# Nanobody mutations against a DUF3572 domain-containing protein

The target is a DUF3572 domain-containing protein from a Rhodospirillaceae bacterium.

Target sequence: MPPSTNYDIESAETLALKAINFILADENLQQGFMATSGIAPEDFKALLGSPDFLGGVLDFLLGNEEQLIKFCEEYEINPADPARARHAFPGAVLDY

Starting nanobody sequence: EVQLVESGGGLVQAGGSLRLSCVASGINYDLFFMAWYRQPPGNERDWVATIADDVIIYADSVKGRFTVSRDNAKNTLYLQMNSLEPEDTATYYCWDKRNDIWGQGTLVTVSS

The predicted pose of the binder on its target:
């Protein structure tokens, strides 16, 4: 697998929006995201431009290996890319 | 230096269609992360859709009826609105996240 040394902000934003679509398509994921983040789906609209929110969306999937795998398979994403994309947004944990 | 100008609004009967355009002036401008918002009369501005590259998220109230597209060669973002309902009546605005700029809006009125 060719390494990606940096994941630019535009690619990270695109991946984060895919992740949001993935979560919104599944009622159980919506409930899980709300339970861990405290953010209801109706409040997403105010936050789509927020790098902190986009990072949090990726954190949710990165903390849920089974769903992360499904997300990457469904959207044909390299499994290493979500963790790399997370670093384009503030507050990233170093060992992703 | 960069401006967004919406056009295509007007009066349409319920069930009808309109296509809005958002044109960026300033030729060296890349419309990567954009959004459509609307402000119904007497109400707060409400989100309609967001696009980054080829990935789009729609508000539930417009999903299946509205389609966003972009023509980078013309620096234009489009909003195709089908099956319009009276509650779609609003001034529609486009927003560019990178430059944090808004257009002046185009009024859409949907009559019964």
């Amino acid at each position: 697998m060719p390494p990606s040394t940096n994941y630019d902000i535009e690619s990270a934003e695109t991946l984060a929006l895919k992740a949001i679509n993935f979560i919104l398509a599944d009622e159980n994921l919506q409930q899980g995201f709300m339970a861990t983040s405290g953010i209801a789906p109706e409040d997403f609209k105010a936050l789509l431009g927020s790098p902190d929110f986009l990072g949090g969306v990726l954190d949710f999937l990165l903390g849920n290996e089974e769903q992360l795998i499904k997300f990457c398979e469904e959207y044909e994403i390299n499994p290493a890319d979500p963790a790399r994309a997370r670093h384009a947004f503030p507050g990233a944990v170093l060992d992703y | 230096e960069v401006q967004l100008v919406e056009s295509g609004g007007g009066l349409v009967q319920a069930g009808g269609s309109l296509r809005l355009s958002c044109v960026a002036s300033g030729i060296n401008y890349d419309l990567f992360f954009m959004a459509w918002y609307r402000q119904p009369p007497g109400n707060e501005r409400d989100w309609v859709a967001t696009i980054a590259d080829d990935v789009i998220i729609y508000a539930d109230s417009v999903k299946g009826r509205f389609t966003v597209s972009r023509d980078n060669a013309k620096n234009t973002l489009y909003l195709q609105m089908n099956s319009l309902e009276p509650e779609d009546t609003a001034t529609y605005y486009c927003w560019d996240k990178r430059n944090d700029i808004w257009g002046q809006g185009t009024l859409v009125t949907v009559s019964s």

All structures and binding outcomes here are computational predictions, not experimental measurements.

## The edges of the binding loops

What happens when I51W replaces an isoleucine in the binder's CDR2 with tryptophan?

Result: The variant is predicted to bind far worse than the starting design and is dropped. Ile51 only grazes the target's Leu17, yet with Trp51 the model cannot place the nanobody reliably. So slight a contact does not explain the loss, though the large double ring may be hard to fit within the binder itself.

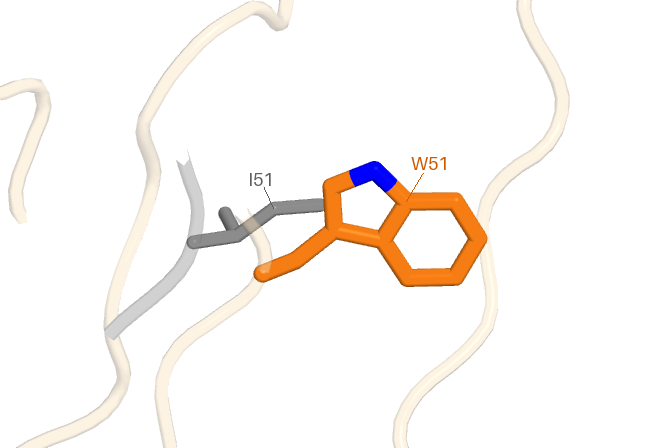
Close-up of I51W, with the old side chain in gray and the new one in orange; target residues, blue in these views, are too distant to be drawn here. Throughout, dashed lines are the polar contacts of just the one model drawn; the text follows the consensus of the predictions, so the two can differ.

How does the design respond to W95T, which puts a small, polar threonine at the base of CDR3?

Result: This mutation is expected to hurt, so the starting design stays. Trp95 makes only glancing contact with the target's Gly49, and the threonine variant has no dependable bound structure. The tryptophan may support the loop, but its contact with the target says little about the outcome.

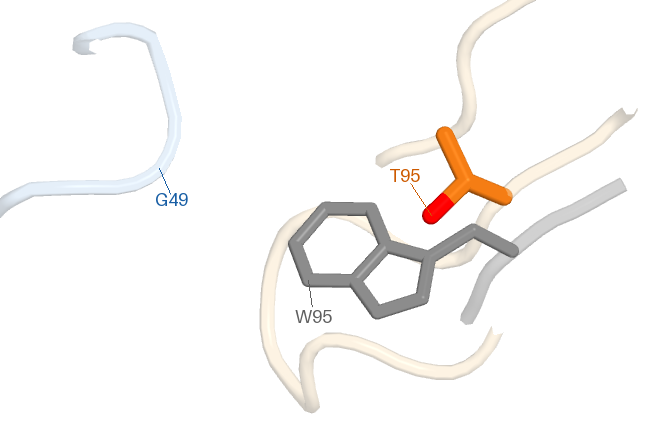
Close-up of W95T with the target's Gly49.

What is the effect of combining F33I in CDR1 with I56M in CDR2?

Result: By the model, this variant is far less likely to bind, and neither mutation is kept. The binder's Phe33 rests against the target's Glu13 and Leu17, while the backbone of its Ile56 hydrogen bonds to the target's Asn21. After the change, the binding geometry is uncertain. A backbone bond can often survive a side-chain swap, which makes the lost aromatic ring a plausible cause, but this variant does not separate the two.

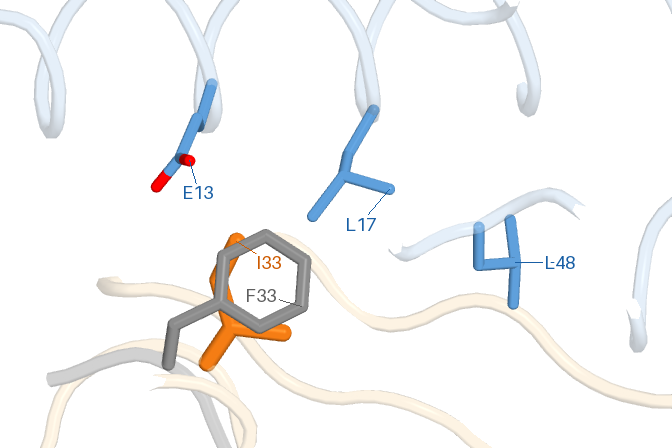
Close-up of F33I with the target's Glu13, Leu17 and Leu48.

## The surface around the target's Leu17

Does it matter if I57V shortens a CDR2 side chain by one carbon?

Result: I57V is predicted to improve binding, and the variant becomes the best design so far. Like the isoleucine before it, Val57 lies against the target's Leu17 and Ile20, two hydrophobic helix residues. The partners are unchanged, so they do not explain the gain. Valine may simply fit more comfortably while remaining branched and nonpolar.

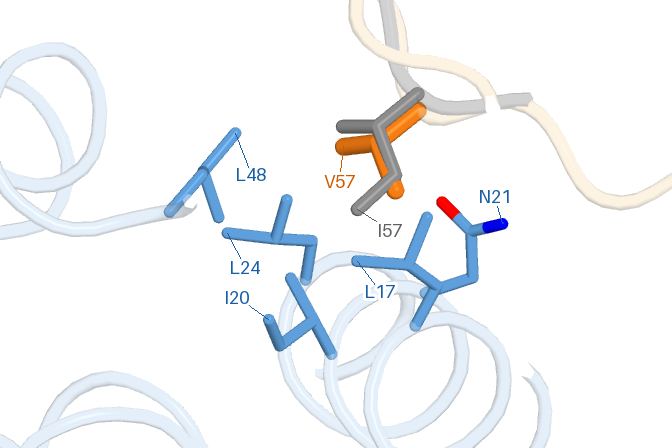
Close-up of I57V with the target's Leu17, Ile20, Asn21, Leu24 and Leu48.

With Val57 carried forward, what does V55D do by adding a negative charge to CDR2?

Result: The mutation is predicted to be very harmful and is discarded. Val55 nestles against the target's Thr14, Leu17 and Lys18, whereas Asp55 yields no convincing complex. Although an aspartate could in principle pair with that lysine, the cost of burying a charge beside the leucine probably outweighs any attraction.

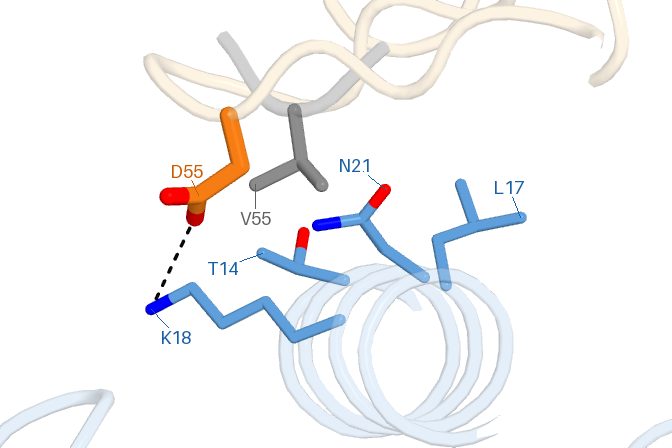
Close-up of V55D with the target's Thr14, Leu17, Lys18 and Asn21.

What follows from F33V, which trades a CDR1 aromatic ring for a small branched side chain?

Result: Predicted binding is far worse, and Phe33 stays. In the best design so far, its ring lies against the target's Glu13 and Gly49. With valine, the model settles on no reliable arrangement. Here position 33 changes alone, suggesting that being hydrophobic is not enough and that the ring's reach or flat shape matters.

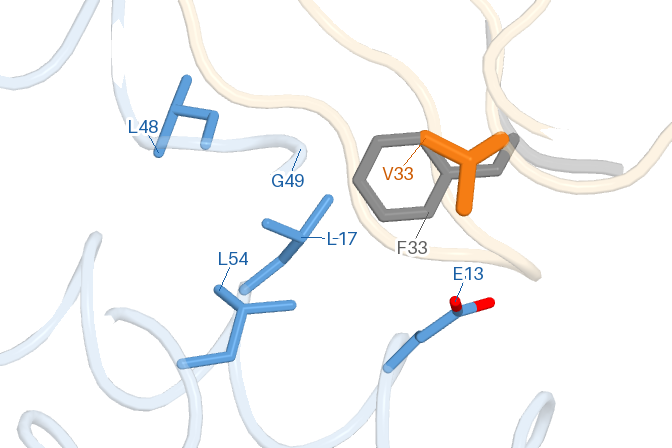
Close-up of F33V, overlaid on the earlier design's pose, with the target's Glu13, Leu17, Leu48, Gly49 and Leu54.

How does V55G, which removes a CDR2 side chain altogether, affect the design?

Result: It is expected to hurt greatly and is not kept. Glycine has nothing to replace valine's packing against the target's Thr14, Leu17 and Lys18, and the nanobody's placement becomes uncertain. The loop may also grow more flexible. Together with V55D, this points to a need for nonpolar bulk at position 55.

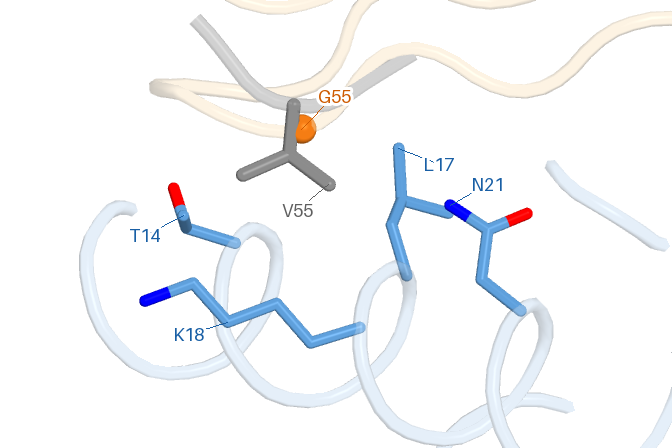
Close-up of V55G, overlaid on the earlier design's pose, with the target's Thr14, Leu17, Lys18 and Asn21.

What if A52I gives CDR2 a larger hydrophobic side chain?

Result: The variant is predicted to bind far worse, so alanine remains. Ala52 sets its methyl group against the target's Leu17, while the isoleucine variant cannot be positioned with confidence. Isoleucine suits a leucine chemically, so the likelier problem is a lack of room.

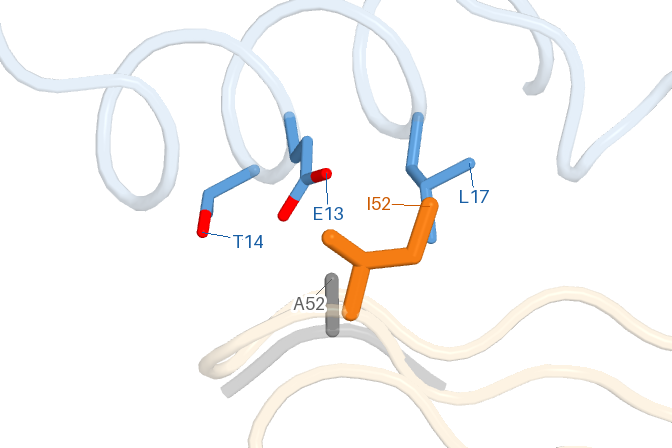
Close-up of A52I, overlaid on the earlier design's pose, with the target's Glu13, Thr14 and Leu17.

## The target's helix from Glu10 to Leu17

How do F32L in CDR1 and R98Y in CDR3 fare together?

Result: The pair is predicted to impair binding severely and is set aside. Beforehand, the binder's Phe32 leans on the target's Glu10, and its Arg98 forms salt bridges with the target's Glu10 and Glu13. No trustworthy complex emerges afterward. Removing a positive charge from beside this acidic patch could be costly, as could losing the ring at position 32, and the two effects cannot be told apart.

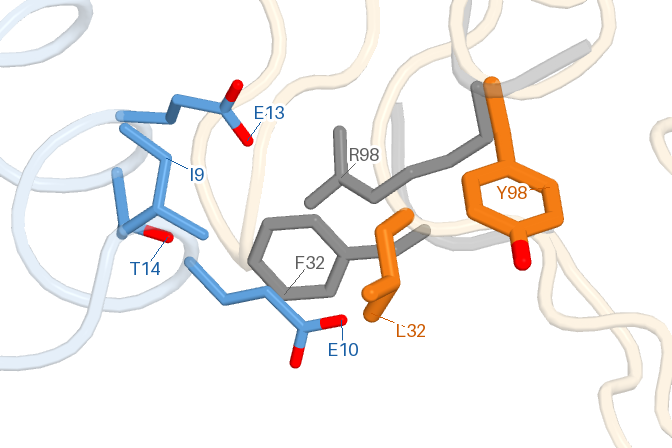
Close-up of R98Y and F32L, overlaid on the earlier design's pose, with the target's Ile9, Glu10, Glu13 and Thr14.

What comes of enlarging two CDR2 residues at once with T50W and A52N?

Result: The model rates this variant far less likely to bind, and the best design so far is unchanged. The binder's Thr50 and Ala52 sit against the target's Leu48 and Leu17, respectively, and their replacements leave the binding mode unresolved. Crowding would agree with A52I, although either mutation could be responsible.

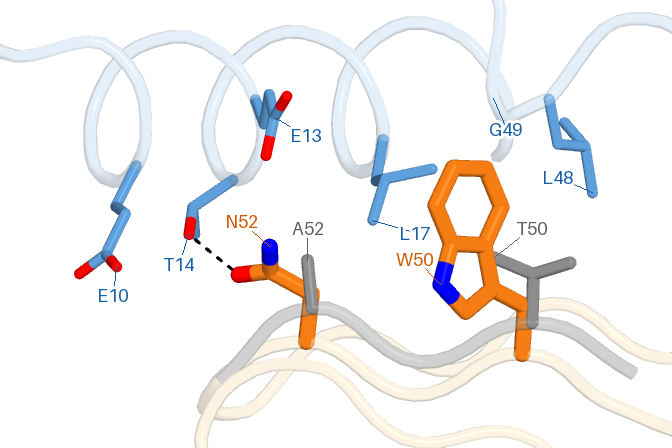
Close-up of A52N and T50W with the target's Glu10, Glu13, Thr14, Leu17, Leu48 and Gly49.

What does A52D do on its own, placing an aspartate in CDR2?

Result: A52D is predicted to be strongly harmful and is dropped. A charged group replaces the methyl that meets the target's Leu17, and no credible bound structure remains. The target's nearby glutamates may repel it. However, nonpolar, polar and charged replacements all appear in poorly rated variants, so excess size is the simplest shared explanation.

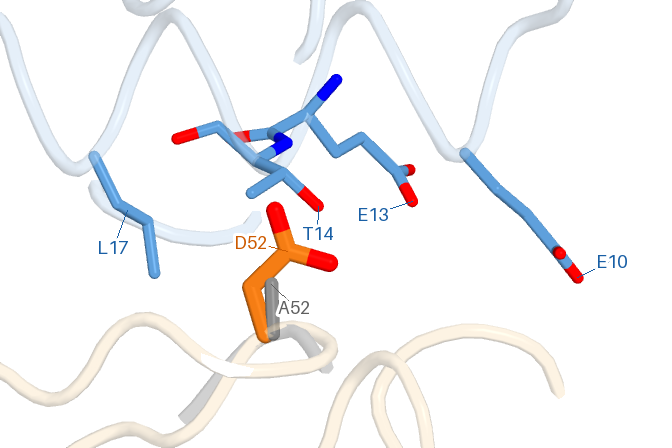
Close-up of A52D, overlaid on the earlier design's pose, with the target's Glu10, Glu13, Thr14 and Leu17.

What happens when F32H in CDR1 and I56T in CDR2 make both positions more polar?

Result: The variant is predicted to bind better, and both mutations join I57V in the best design so far. His32 keeps phenylalanine's packing against the target's Glu10 and adds a hydrogen bond to that residue's backbone. Thr56 retains the backbone hydrogen bond to the target's Asn21. Elsewhere, the binder's Phe33 regains contact with the target's Leu17, and the binder's Ala52 and Asp53 now meet the target's Thr14. A ring that both packs and hydrogen bonds may suit this polar patch, but neither mutation can be credited alone.

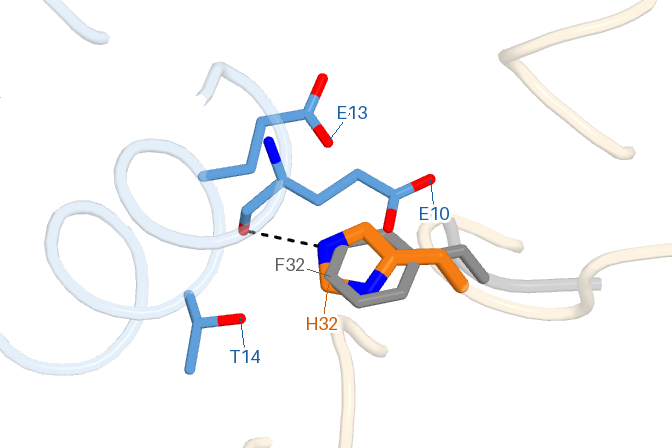
Close-up of F32H with the target's Glu10, Glu13 and Thr14.

How does this design take D53L, a swap from acidic to hydrophobic in CDR2?

Result: The mutation is expected to hurt badly, so Asp53 stays. The aspartate rests against the target's Thr14, and with leucine the model finds no secure fit. That contact does not readily explain so large a loss. Aspartate may help shape the CDR2 turn or suit a partly exposed site.

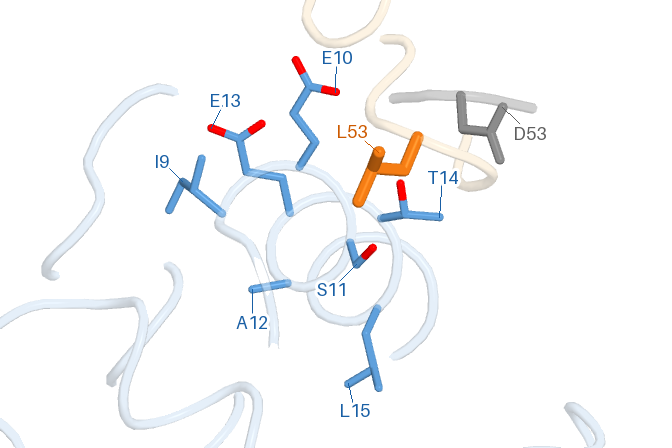
Close-up of D53L, overlaid on the earlier design's pose, with the target's residues Ile9 through Leu15.

## The target's helix and its Leu48–Gly49 loop

What is the effect of I51Y, which puts a tyrosine into CDR2?

Result: I51Y is predicted to be helpful and is carried forward. Tyr51, like isoleucine, only brushes the target's Leu17, and the differences lie elsewhere. The binder's Asp54 gains a salt bridge with the target's Lys18, and the binder's Phe33 reaches the target's Leu48, while Ala52 in CDR2 loses its packing against the target's Thr14 and Leu17. Tyrosine may therefore act by repositioning the loop. Tryptophan's opposite outcome, in the starting design, suggests that aromatic bulk alone is not the reason.

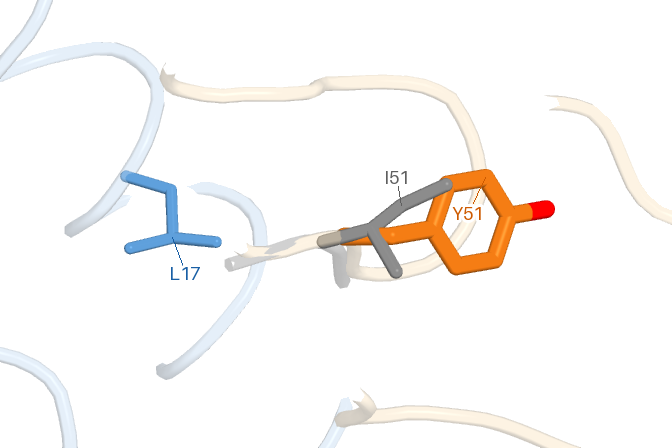
Close-up of I51Y with the target's Leu17.

What if K97Q replaces a CDR3 lysine with neutral glutamine?

Result: This variant is less likely to bind, by the model, and lysine is retained. Lys97 forms a salt bridge with the target's Glu13 and lies against its Gly49. Gln97 loses the bridge and merely skims the target's Leu48 and Gly49. The binder's Phe33 also loses contact with that leucine, and the binder's Asp30 comes close to the target's like-charged Glu10. A positive charge appears to suit this acidic stretch better than a neutral polar group.

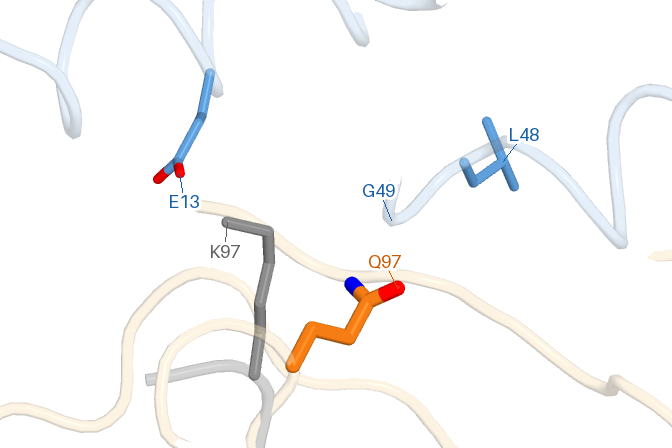
Close-up of K97Q with the target's Glu13, Leu48 and Gly49.

How does V57L fare, lengthening a CDR2 side chain and moving its branch point outward?

Result: V57L is predicted to impair binding greatly, so valine stays. Leu57 keeps valine's contacts with the target's Leu17 and Ile20 and also reaches its Leu48. However, the binder's Phe33 and Asp53 lose their contacts with the target's Gly49 and Thr14, respectively. The longer side chain may push the surfaces out of alignment, which fits the predicted preference for valine over both isoleucine and leucine. An added local contact need not mean a better interface.

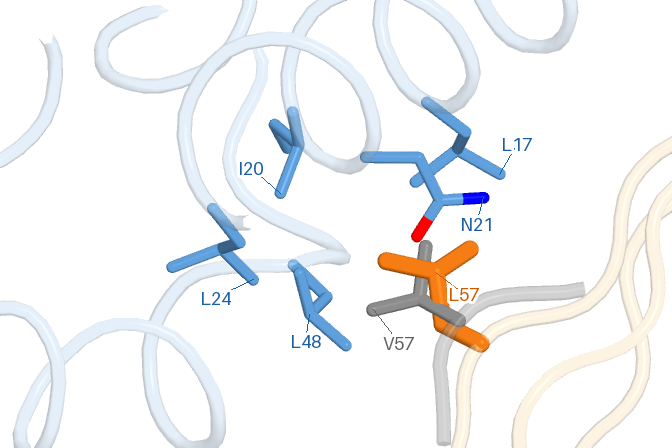
Close-up of V57L with the target's Leu17, Ile20, Asn21, Leu24 and Leu48.

## The whole interface

The best design overall carries F32H, I51Y, I56T and I57V. It is predicted to bind far better than the starting design, and its interface is modelled with confidence.

Final nanobody sequence: EVQLVESGGGLVQAGGSLRLSCVASGINYDLHFMAWYRQPPGNERDWVATYADDVTVYADSVKGRFTVSRDNAKNTLYLQMNSLEPEDTATYYCWDKRNDIWGQGTLVTVSS

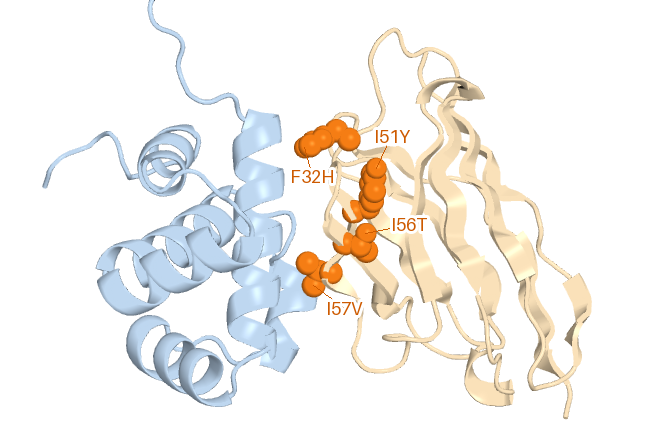
The whole final complex, with the target in pale blue, the binder in pale orange and the side chains that differ from the start as orange spheres.

The predictions favor a closely fitted nonpolar center over the target's Leu17, Ile20 and Leu48. On the binder, this means an aromatic ring at position 33, valines at 55 and 57, and a small alanine nearby at 52. Tyrosine is favored at 51, apparently for an indirect effect. In the framework, Trp47 lies against the target's Lys45 and Leu48, and Asp46 pairs with the same lysine, although no variant tests either residue.

Around that center, the predictions favor complementary polar groups. The binder's Lys97 pairs with the target's Glu13, and the binder's Asp54 with the target's Lys18. Its Asp53 is best left against the target's Thr14. His32 and Thr56 are favored as a pair: in the final design, the histidine hydrogen bonds to the target's Glu13 and Glu10 backbone, while the threonine's backbone bonds to the target's Asn21.

The predictions argue against enlarging binder positions 52 or 57, shrinking Phe33, putting aspartate or glycine at 55, and removing the charge of Lys97. They also disfavor tryptophan at 51, leucine at 53, threonine at 95, and F32L combined with R98Y. Overall, they favor side chains that fit the space at the center and match the target's charges at the rim.